Target, an XRE-family helix-turn-helix transcriptional regulator from Pseudomonadaceae: MDLKQAFGVALRQLRNKRNLSQEDFSDISSRTYMSSLERGLKSPTIDKIQQISDVLEIHPVSIMVATYLAGNPGTTIEALFERVESDLDVVDC

Starting antibody Fv, with each chain numbered sequentially: VH: QVQLLQSGAELVRPGSSVKISCKASGYDFTILFMHWVKQRPGQGLEWIGQIFPFNGSTHYNGNFRDKATLTADKSSSTAYMHLSSLTSEDSAVYFCARTDIFTNSFDYWGQGTLVTVSA VL: DIQMTQSPASLSVSVGETVTITCRASENIRRGLIWYQQKQGKSPQLLVYAASKLADGVPSRFSGSGSGTQYSLKINSLQSEDFGSYYCQHGRKFPFTFGAGTKLEIK

Folding the sequences together gives this model.
Amino acid sequence: MDLKQAFGVALRQLRNKRNLSQEDFSDISSRTYMSSLERGLKSPTIDKIQQISDVLEIHPVSIMVATYLAGNPGTTIEALFERVESDLDVVDC
Amino acid sequence: QVQLLQSGAELVRPGSSVKISCKASGYDFTILFMHWVKQRPGQGLEWIGQIFPFNGSTHYNGNFRDKATLTADKSSSTAYMHLSSLTSEDSAVYFCARTDIFTNSFDYWGQGTLVTVSA
Amino acid sequence: DIQMTQSPASLSVSVGETVTITCRASENIRRGLIWYQQKQGKSPQLLVYAASKLADGVPSRFSGSGSGTQYSLKINSLQSEDFGSYYCQHGRKFPFTFGAGTKLEIK
Repeated sequence: MDLKQAFGVALRQLRNKRNLSQEDFSDISSRTYMSSLERGLKSPTIDKIQQISDVLEIHPVSIMVATYLAGNPGTTIEALFERVESDLDVVDC
Repeated sequence: QVQLLQSGAELVRPGSSVKISCKASGYDFTILFMHWVKQRPGQGLEWIGQIFPFNGSTHYNGNFRDKATLTADKSSSTAYMHLSSLTSEDSAVYFCARTDIFTNSFDYWGQGTLVTVSA
Repeated sequence: DIQMTQSPASLSVSVGETVTITCRASENIRRGLIWYQQKQGKSPQLLVYAASKLADGVPSRFSGSGSGTQYSLKINSLQSEDFGSYYCQHGRKFPFTFGAGTKLEIK
């Protein structure tokens, strides 16, 4: 599954979890663009990710976490966060 | 309303196989993980494996890799578990259960399918 | 594989008492600890996830706590509907594993 497909799956899951329709994003994007994202046809900008996260009422990093987990079903959020913490420790050093 | 409806009880002979179904409704079957869990009388719960119906990818508990095969049919929103080379150790109730990608918790379970392996 | 050691195996108590069930993981599970209730003849039902978060519809008399390798489920002011079996599970990495269970019985 490529990254655009993984983002689309994650976005649909998060939107459904919030009980939102694609029309509920109309203030920040067209329904056609939202549909294209969920079908894995478009790659959103960082600014678009922020706007989407505001509508979902979640941190934008959470969308990216969901994207990675959807693209890598053999891992867990706990394992991912362990790796992230390790990476940031190396950078801090 | 989310529902996982499993196929009925099976009475089978040693050495045979069985296929258990789990029909999902009330949510998007393709984007959540489906899991299978074994419960033998008096022995608690044992995780069998996971399938992602979106693309059919699977992960198995090593104890079940040669025993269980998980599949999913997106058009019918149905997950399947095939158990092969049955022995008395396979007599159990088998559950399907779903989870999302964040919590690794099984928030909805099927009603269970009793498999009895008897000579 | 991560081993989940659950205790006690059984507990005989009266309505109104406070109960604590413990679960120890053989390695750090980073609060990836889940609790289920299973009544006889029924499927398990989610009670607690992420160590301490109550699932929807679970009464506030249930609470989960812990971190690292040590976790607990507490039931305050036990009700008659709370009797049954309780299982912990980790979700830290595959394979997921369960504790052996705690059978909660009426005294």

The site combines helical surfaces with a loop. The heavy chain covers the target's Met1, Val9 and Ala66 and a polar stretch of Arg12, Gln13 and Lys17. The light chain faces the acidic Glu78, Glu82 and Glu85, and both chains meet the target loop carrying Pro73, Gly74 and Thr76. Every structure and binding effect here is computed, and nothing has been measured.

Each mutant is compared with the parent sequence, meaning the best design so far.

## Mutant 1

Heavy-chain Phe52Gly + light-chain Gly91Asn removes a ring lying against the target's Met1 and Pro73 and enlarges a glycine that skims Thr76 and Glu78. The predicted effect is strongly unfavorable. No reliable binding arrangement emerges, so lost hydrophobic contact and crowding at the glycine both remain possible causes.

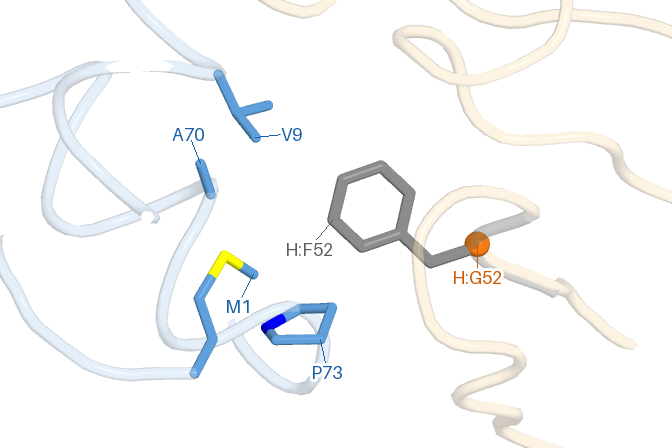
Heavy-chain Phe52Gly laid onto the parent's pose by target Met1 and Pro73, with the old side chain gray, the new one orange and target residues blue. Here and below, any dashes link polar atoms that lie close in one sampled model; the text counts only contacts that most of the models share.

## Mutant 2

Light-chain Phe94Leu replaces the ring resting on the target's Gly74. The mutant's predicted grip loosens sharply, and its position on the target becomes uncertain. Glycine leaves the backbone exposed, and a flat ring probably covers that surface better than a branched side chain does.

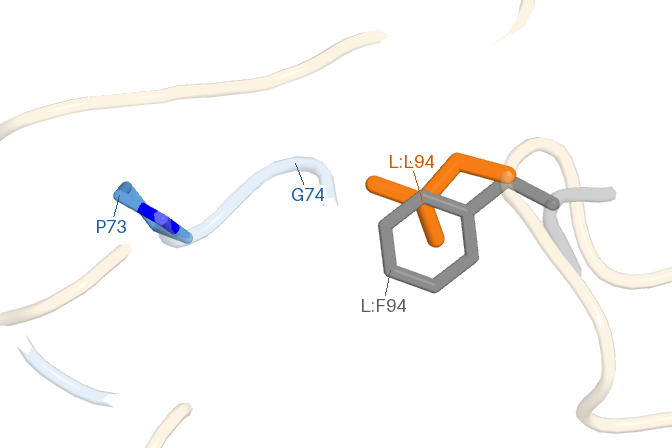
Light-chain Phe94Leu near target Pro73 and Gly74.

## Mutant 3

In heavy-chain Phe102Leu + light-chain Lys93Glu, the original phenylalanine contacts the target's Leu14 and Ala66, while the lysine only brushes Thr76. This is predicted to be a better binder, and it becomes the parent sequence.

Leu102 keeps the Ala66 contact, Glu93 stays peripheral, and light-chain Phe96 loses its contact with target Thr76. The contacts do not explain the gain. Leucine may fit more easily between the helices, but the two substitutions are not tested separately.

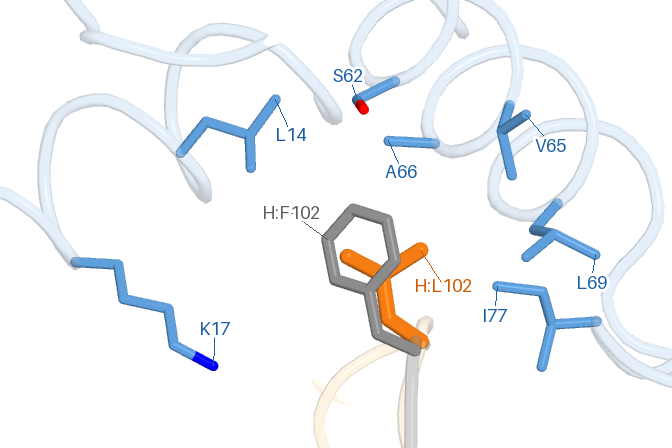
Heavy-chain Phe102Leu among target Leu14, Val65 and Ala66.

## Mutant 4

Heavy-chain Asp28Pro + Ile31Phe + Leu32Asn rebuilds part of CDR-H1. Asp28 forms a salt bridge with the target's Arg12, Ile31 lies against Val9, Arg12 and Gln13, and Leu32 also meets Gln13. The computed effect is very unfavorable, with no dependable model of the complex. Proline cannot keep the salt bridge and phenylalanine may crowd the helix, though no one substitution can be blamed.

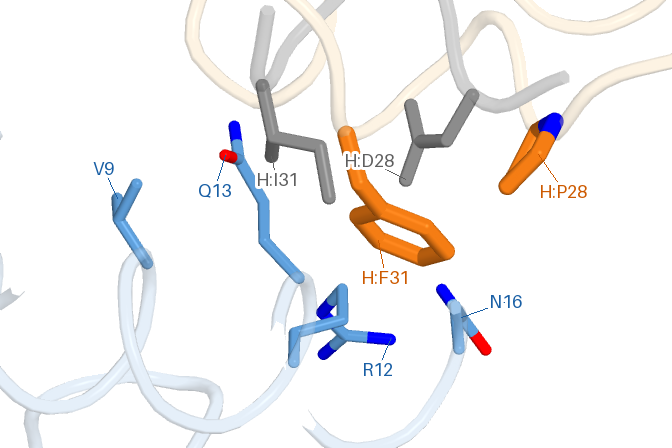
Heavy-chain Asp28Pro and Ile31Phe beside target Val9, Arg12 and Gln13.

## Mutant 5

Heavy-chain Leu102Pro + light-chain Arg92Thr alters the CDR3 loop of each chain. Leu102 touches the target's Ala66. Arg92 forms a salt bridge with Glu82, contacts Glu78 and hydrogen-bonds through its backbone to Thr76. The modelled grip becomes much looser, and the antibody cannot be placed with confidence. Threonine lacks arginine's reach and charge, while proline may distort CDR-H3.

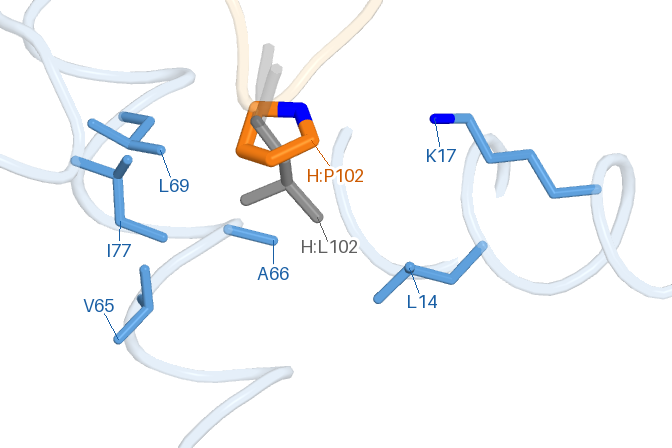
Heavy-chain Leu102Pro near target Val65, Ala66 and Leu69.

## Mutant 6

Light-chain Gly91Asp + Phe94Val changes the glycine bordering the target's Thr76 and Glu78 and the ring covering Gly74. The prediction is a far worse binder, again without a trustworthy structure. Aspartate could repel Glu78, and valine plausibly shares the shortcoming of leucine in mutant 2.

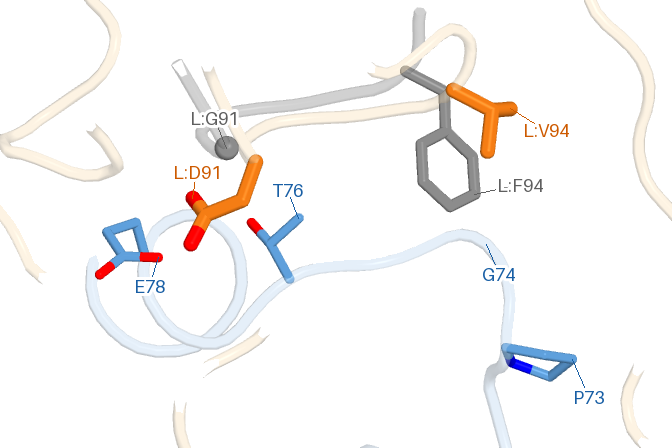
Light-chain Gly91Asp and Phe94Val by target Gly74, Thr76 and Glu78.

## Mutant 7

Heavy-chain Leu32Tyr + Phe54Tyr + Asp100Glu changes one residue in each heavy-chain CDR. Leu32 meets the target's Gln13, Phe54 covers Met1 and Val9, and Asp100 pairs with Lys17. The predicted effect is favorable, and all three substitutions enter the parent sequence.

Both tyrosines keep their predecessors' contacts. Glu100 preserves the salt bridge and now also lies along Lys17, presumably thanks to its extra methylene. That may help, but the credit belongs to the set.

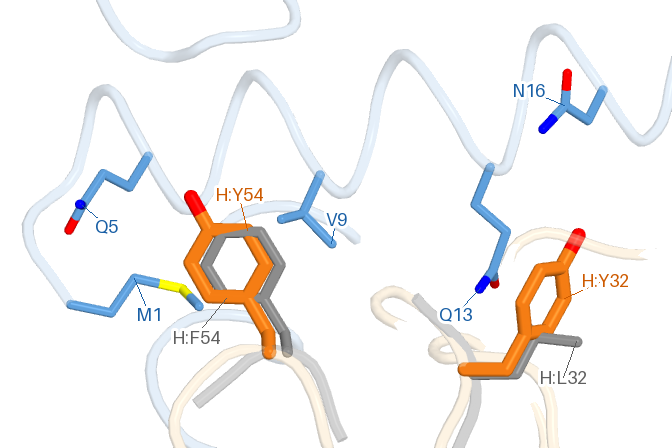
Heavy-chain Leu32Tyr and Phe54Tyr beside target Met1, Val9 and Gln13.

## Mutant 8

Heavy-chain Tyr32Lys exchanges the ring against the target's Gln13 for a flexible, positive side chain. The grip is predicted to loosen.

Lys32 still touches Gln13, and light-chain Phe96 regains target Thr76, but the backbones of heavy-chain Ile31 and Ile101 lose their hydrogen bonds to Gln13. Tyrosine may help hold these partners in place, and a positive charge may sit poorly near the target's Arg12 and Lys17.

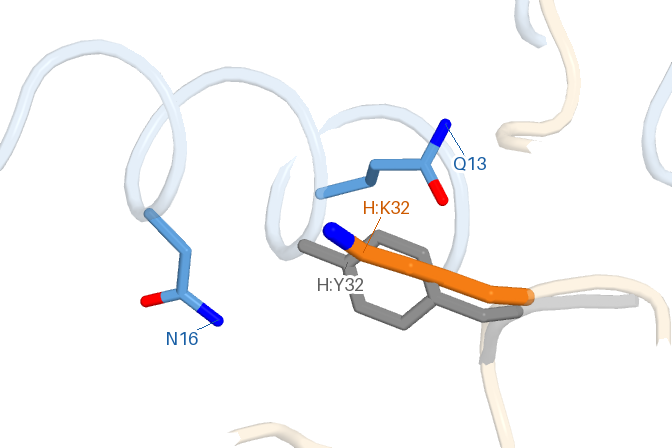
Heavy-chain Tyr32Lys next to target Gln13 and Asn16.

## Mutant 9

Heavy-chain Phe52Ser + light-chain Arg92Tyr replaces the ring on the target's Met1 and the arginine bonded to Thr76 and Glu82. The mutant is expected to bind far worse.

Ser52 scarcely reaches Met1, and Tyr92 rests on Thr76 and Ala79 without arginine's bonds. The antibody shifts, pulling heavy-chain Gln50 and His59 off the target's Pro73 and Gly74. Light-chain Arg30 picks up a salt bridge to Glu82, but this and other new bonds apparently cannot compensate.

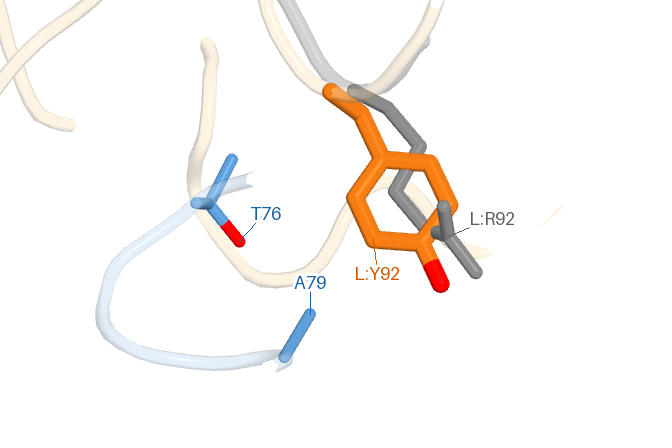
Light-chain Arg92Tyr near target Thr76 and Ala79, with the parent laid onto the new pose.

## Mutant 10

Light-chain Phe94Thr puts a small polar residue in place of the ring over the target's Gly74. The computed effect is strongly unfavorable.

Thr94 hardly meets Gly74, and the losses spread: heavy-chain Leu102 leaves target Val65, heavy-chain Asn104 loses its hydrogen bond to Glu78, and light-chain Arg30 no longer lies against Glu82. Together with the leucine and valine mutants, this suggests that the ring helps seat the whole antibody.

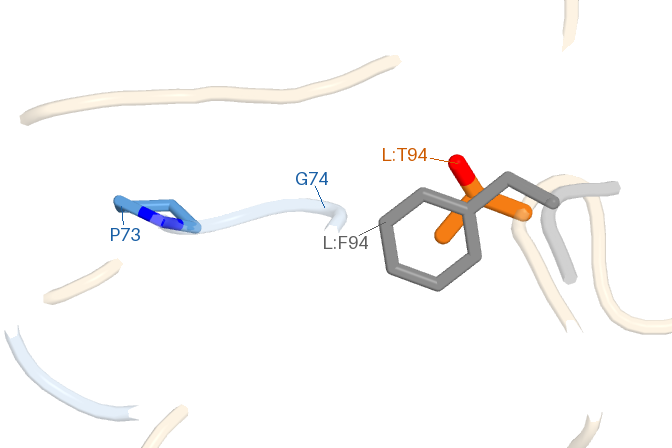
Light-chain Phe94Thr by target Pro73 and Gly74.

## Mutant 11

This mutant combines heavy-chain Thr30Asp with light-chain Gly32Ala + Arg92Tyr. Thr30 has no lasting target contact, Gly32 grazes Glu78, and Arg92 bonds to Thr76 and Glu82. Its predicted grip weakens greatly.

Asp30 gains a salt bridge to the target's Arg12, and Ala32 still only grazes Glu78. Tyr92 makes faint contacts, while heavy-chain Ile101 and Leu102 lose target Val65, Leu69 and Ala70. Removing Arg92 is a recurring suspect, although it is never tested alone.

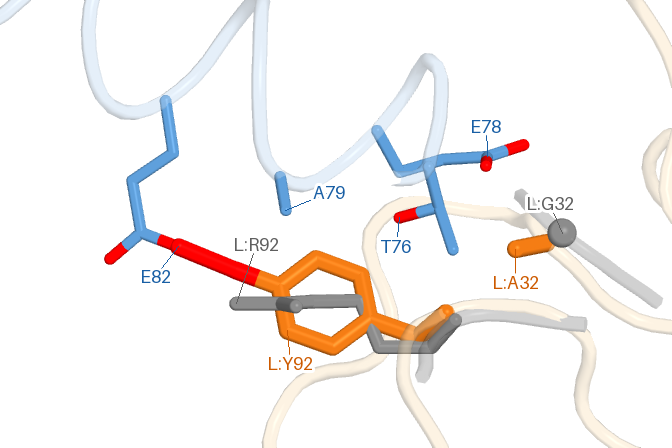
Light-chain Gly32Ala and Arg92Tyr near target Thr76, Glu78 and Glu82.

## Mutant 12

Heavy-chain Glu100Asn + light-chain Arg30Lys changes two charged contacts. Glu100 pairs with the target's Lys17, while Arg30 lies across Glu78 and Glu82 and forms a salt bridge with Glu85. The model predicts a much worse binder.

Neutral Asn100 has no stable partner, and Lys30 pairs with Glu82 instead of Glu85. Heavy-chain Gln50 and His59 again leave the target loop. Either the missing negative charge or lysine's shorter reach could be responsible.

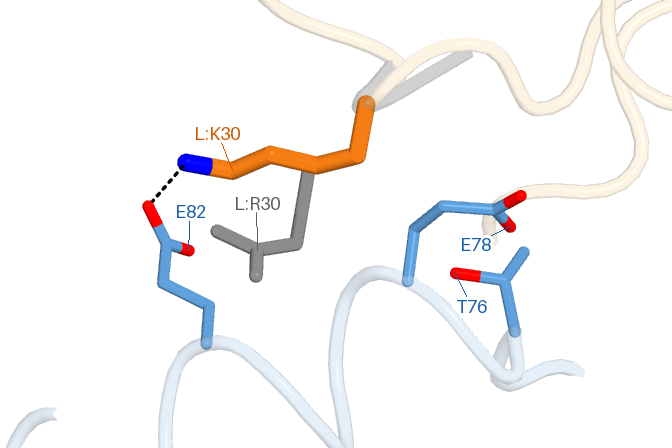
Light-chain Arg30Lys near target Glu78 and Glu82, with the parent laid onto the new pose.

## Mutant 13

Light-chain Gly32Glu adds an acidic side chain where glycine just brushes the target's Glu78. The predicted effect is highly unfavorable.

Glu32 touches and hydrogen-bonds to target Thr76, but heavy-chain Gln50, His59 and Ile101 lose their respective contacts with Pro73, Gly74 and Leu69. Added bulk, and a negative charge beside Glu78, probably displace the antibody at a cost greater than the new bond is worth.

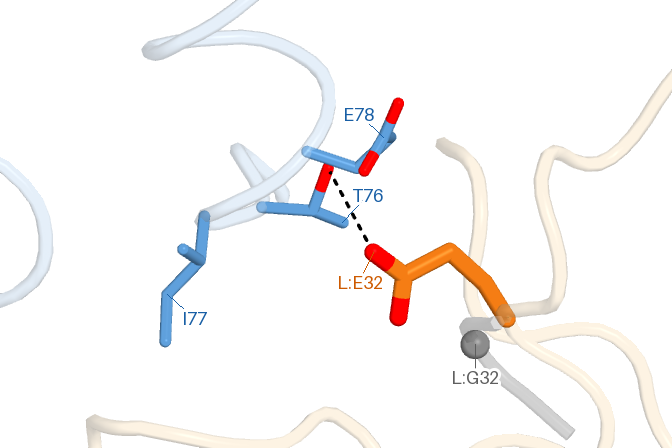
Light-chain Gly32Glu beside target Thr76, Ile77 and Glu78.

## Mutant 14

Heavy-chain Tyr32Arg + Glu100Ala replaces the ring on the target's Gln13 and the acid paired with Lys17. The computed grip loosens substantially.

Arg32 makes only glancing contact with Gln13, and Ala100 has no consistent partner. Heavy-chain Ile101 now touches Lys17 but loses its hydrogen bond to Gln13, and heavy-chain His59 leaves the target loop. Both substitutions make the antibody more positive opposite a basic patch, a likely mismatch that agrees with mutants 8 and 12.

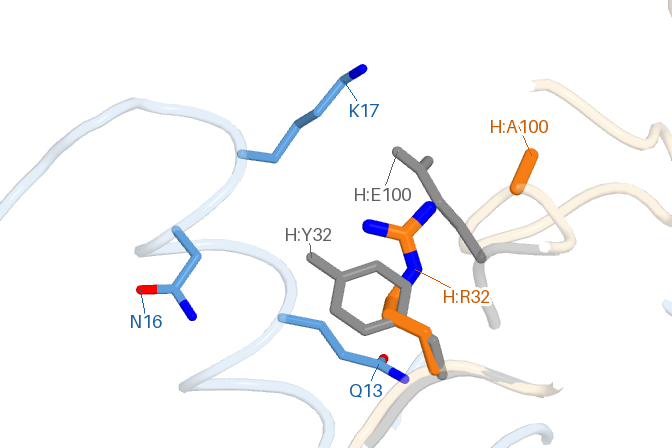
Heavy-chain Tyr32Arg and Glu100Ala facing target Gln13, Asn16 and Lys17.

## Mutant 15

Heavy-chain Phe52Leu + Leu102His alters the contact with the target's Met1 and the one with Val65 and Ala66. This is expected to be a worse binder.

Leu52 retains Met1, but His102 gives up both of leucine's partners and only skims Leu69 and Ile77. Heavy-chain Tyr54 leaves Met1 for the backbone of target Glu38, Arg39 and Gly40, and contacts with Pro73 and Gly74 are lost. Polar histidine may suit the hydrophobic patch poorly, though the missing ring at 52 could also contribute.

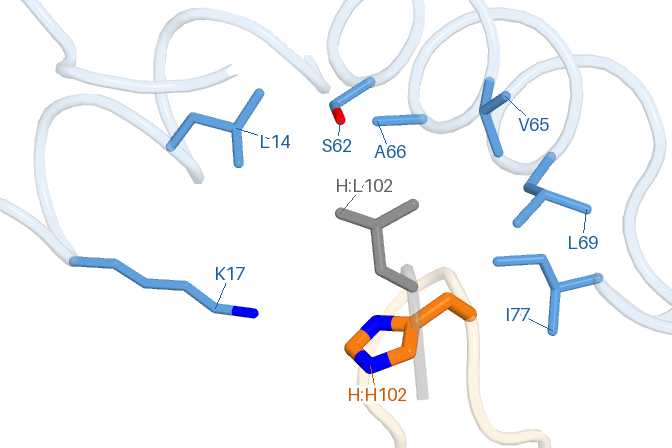
Heavy-chain Leu102His among target Val65, Ala66, Leu69 and Ile77.

## Mutant 16

Heavy-chain Ser57Asp changes a CDR-H2 residue in marginal contact with the target's Pro73. The modelled effect is strongly unfavorable.

Asp57 lightly touches target Met1 instead, while heavy-chain Gln50 and His59 lose their hold on Pro73 and Gly74. A charge may be hard to accommodate beside these nonpolar residues, so even a position with little direct contact can matter.

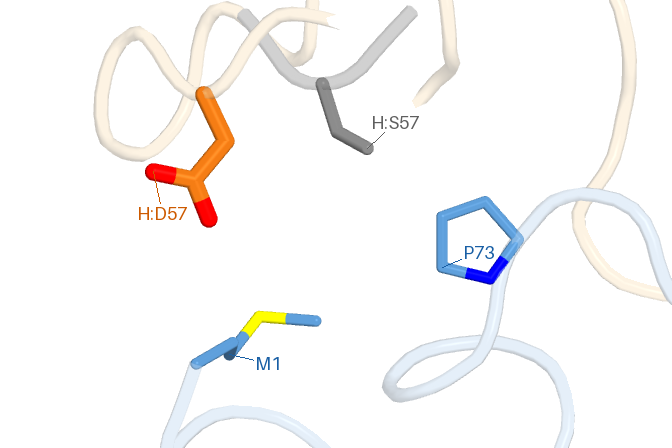
Heavy-chain Ser57Asp near target Met1 and Pro73.

## Mutant 17

Heavy-chain Asn104Pro replaces a CDR-H3 residue that touches the target's Thr76 and hydrogen-bonds to Glu78. The predicted grip tightens, and the substitution is kept.

Pro104 gives up that bond and only grazes Ile77 and Glu78, while light-chain Phe96 returns to target Thr76. These contacts alone hardly account for the gain. Proline restricts backbone motion, so it may hold CDR-H3 in a shape suited to binding.

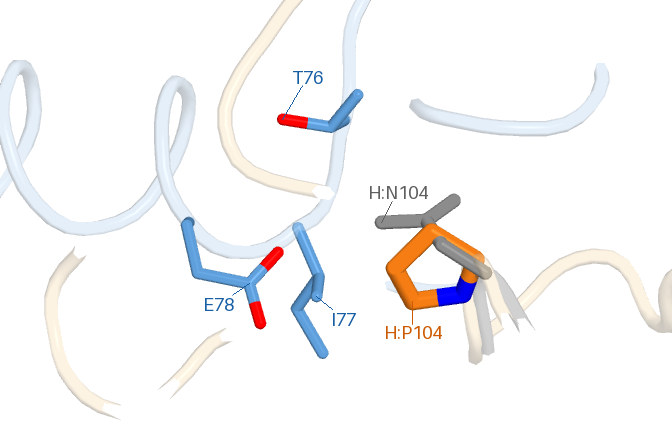
Heavy-chain Asn104Pro beside target Thr76, Ile77 and Glu78.

## The resulting design

Mutant 17 is the best design overall: VH: QVQLLQSGAELVRPGSSVKISCKASGYDFTIYFMHWVKQRPGQGLEWIGQIFPYNGSTHYNGNFRDKATLTADKSSSTAYMHLSSLTSEDSAVYFCARTEILTPSFDYWGQGTLVTVSA VL: DIQMTQSPASLSVSVGETVTITCRASENIRRGLIWYQQKQGKSPQLLVYAASKLADGVPSRFSGSGSGTQYSLKINSLQSEDFGSYYCQHGREFPFTFGAGTKLEIK

It carries heavy-chain Leu32Tyr + Phe54Tyr + Asp100Glu + Phe102Leu + Asn104Pro and light-chain Lys93Glu. It is predicted to bind far better than the starting antibody, with a confidently modelled interface.

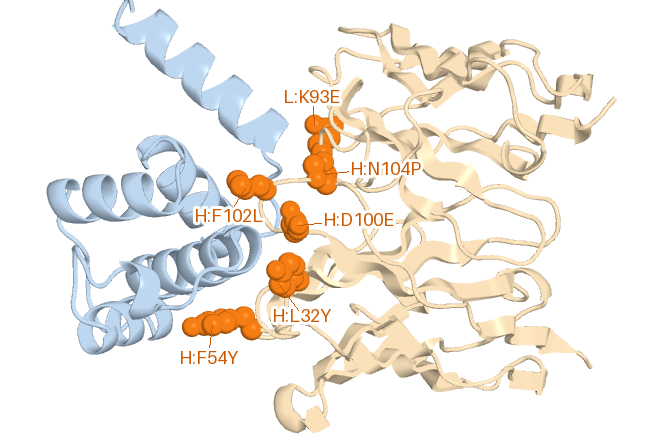
The final complex, with the target pale blue, the antibody pale orange and the substituted side chains as orange spheres.

## What the target wants

The predictions favor close coverage of the target loop, with light-chain Phe94 on Gly74, light-chain Phe96 on Thr76, and heavy-chain Phe33, Gln50, Phe52 and His59 around Pro73. The evidence is clearest for the ring at light-chain 94, where smaller side chains do poorly.

They also favor complementary charges. Heavy-chain Asp28 and Glu100 face the target's Arg12 and Lys17, while light-chain Arg30 and Arg92 face Glu85 and Glu82. The preferred design sets heavy-chain Tyr32 against Gln13, Ile31 and Tyr54 over Val9, and the aliphatic Ile101 and Leu102 on the hydrophobic patch around Ala66, with proline nearby at 104. Many of these preferences come from combined substitutions and are correspondingly less certain.

The predictions argue against positive charge at heavy-chain 32, against acids at heavy-chain 57 or light-chain 32 and, more tentatively, against enlarging light-chain Gly91 or removing the existing salt bridges. A new polar bond is unlikely to pay if it costs the hold on the target loop or the hydrophobic patch.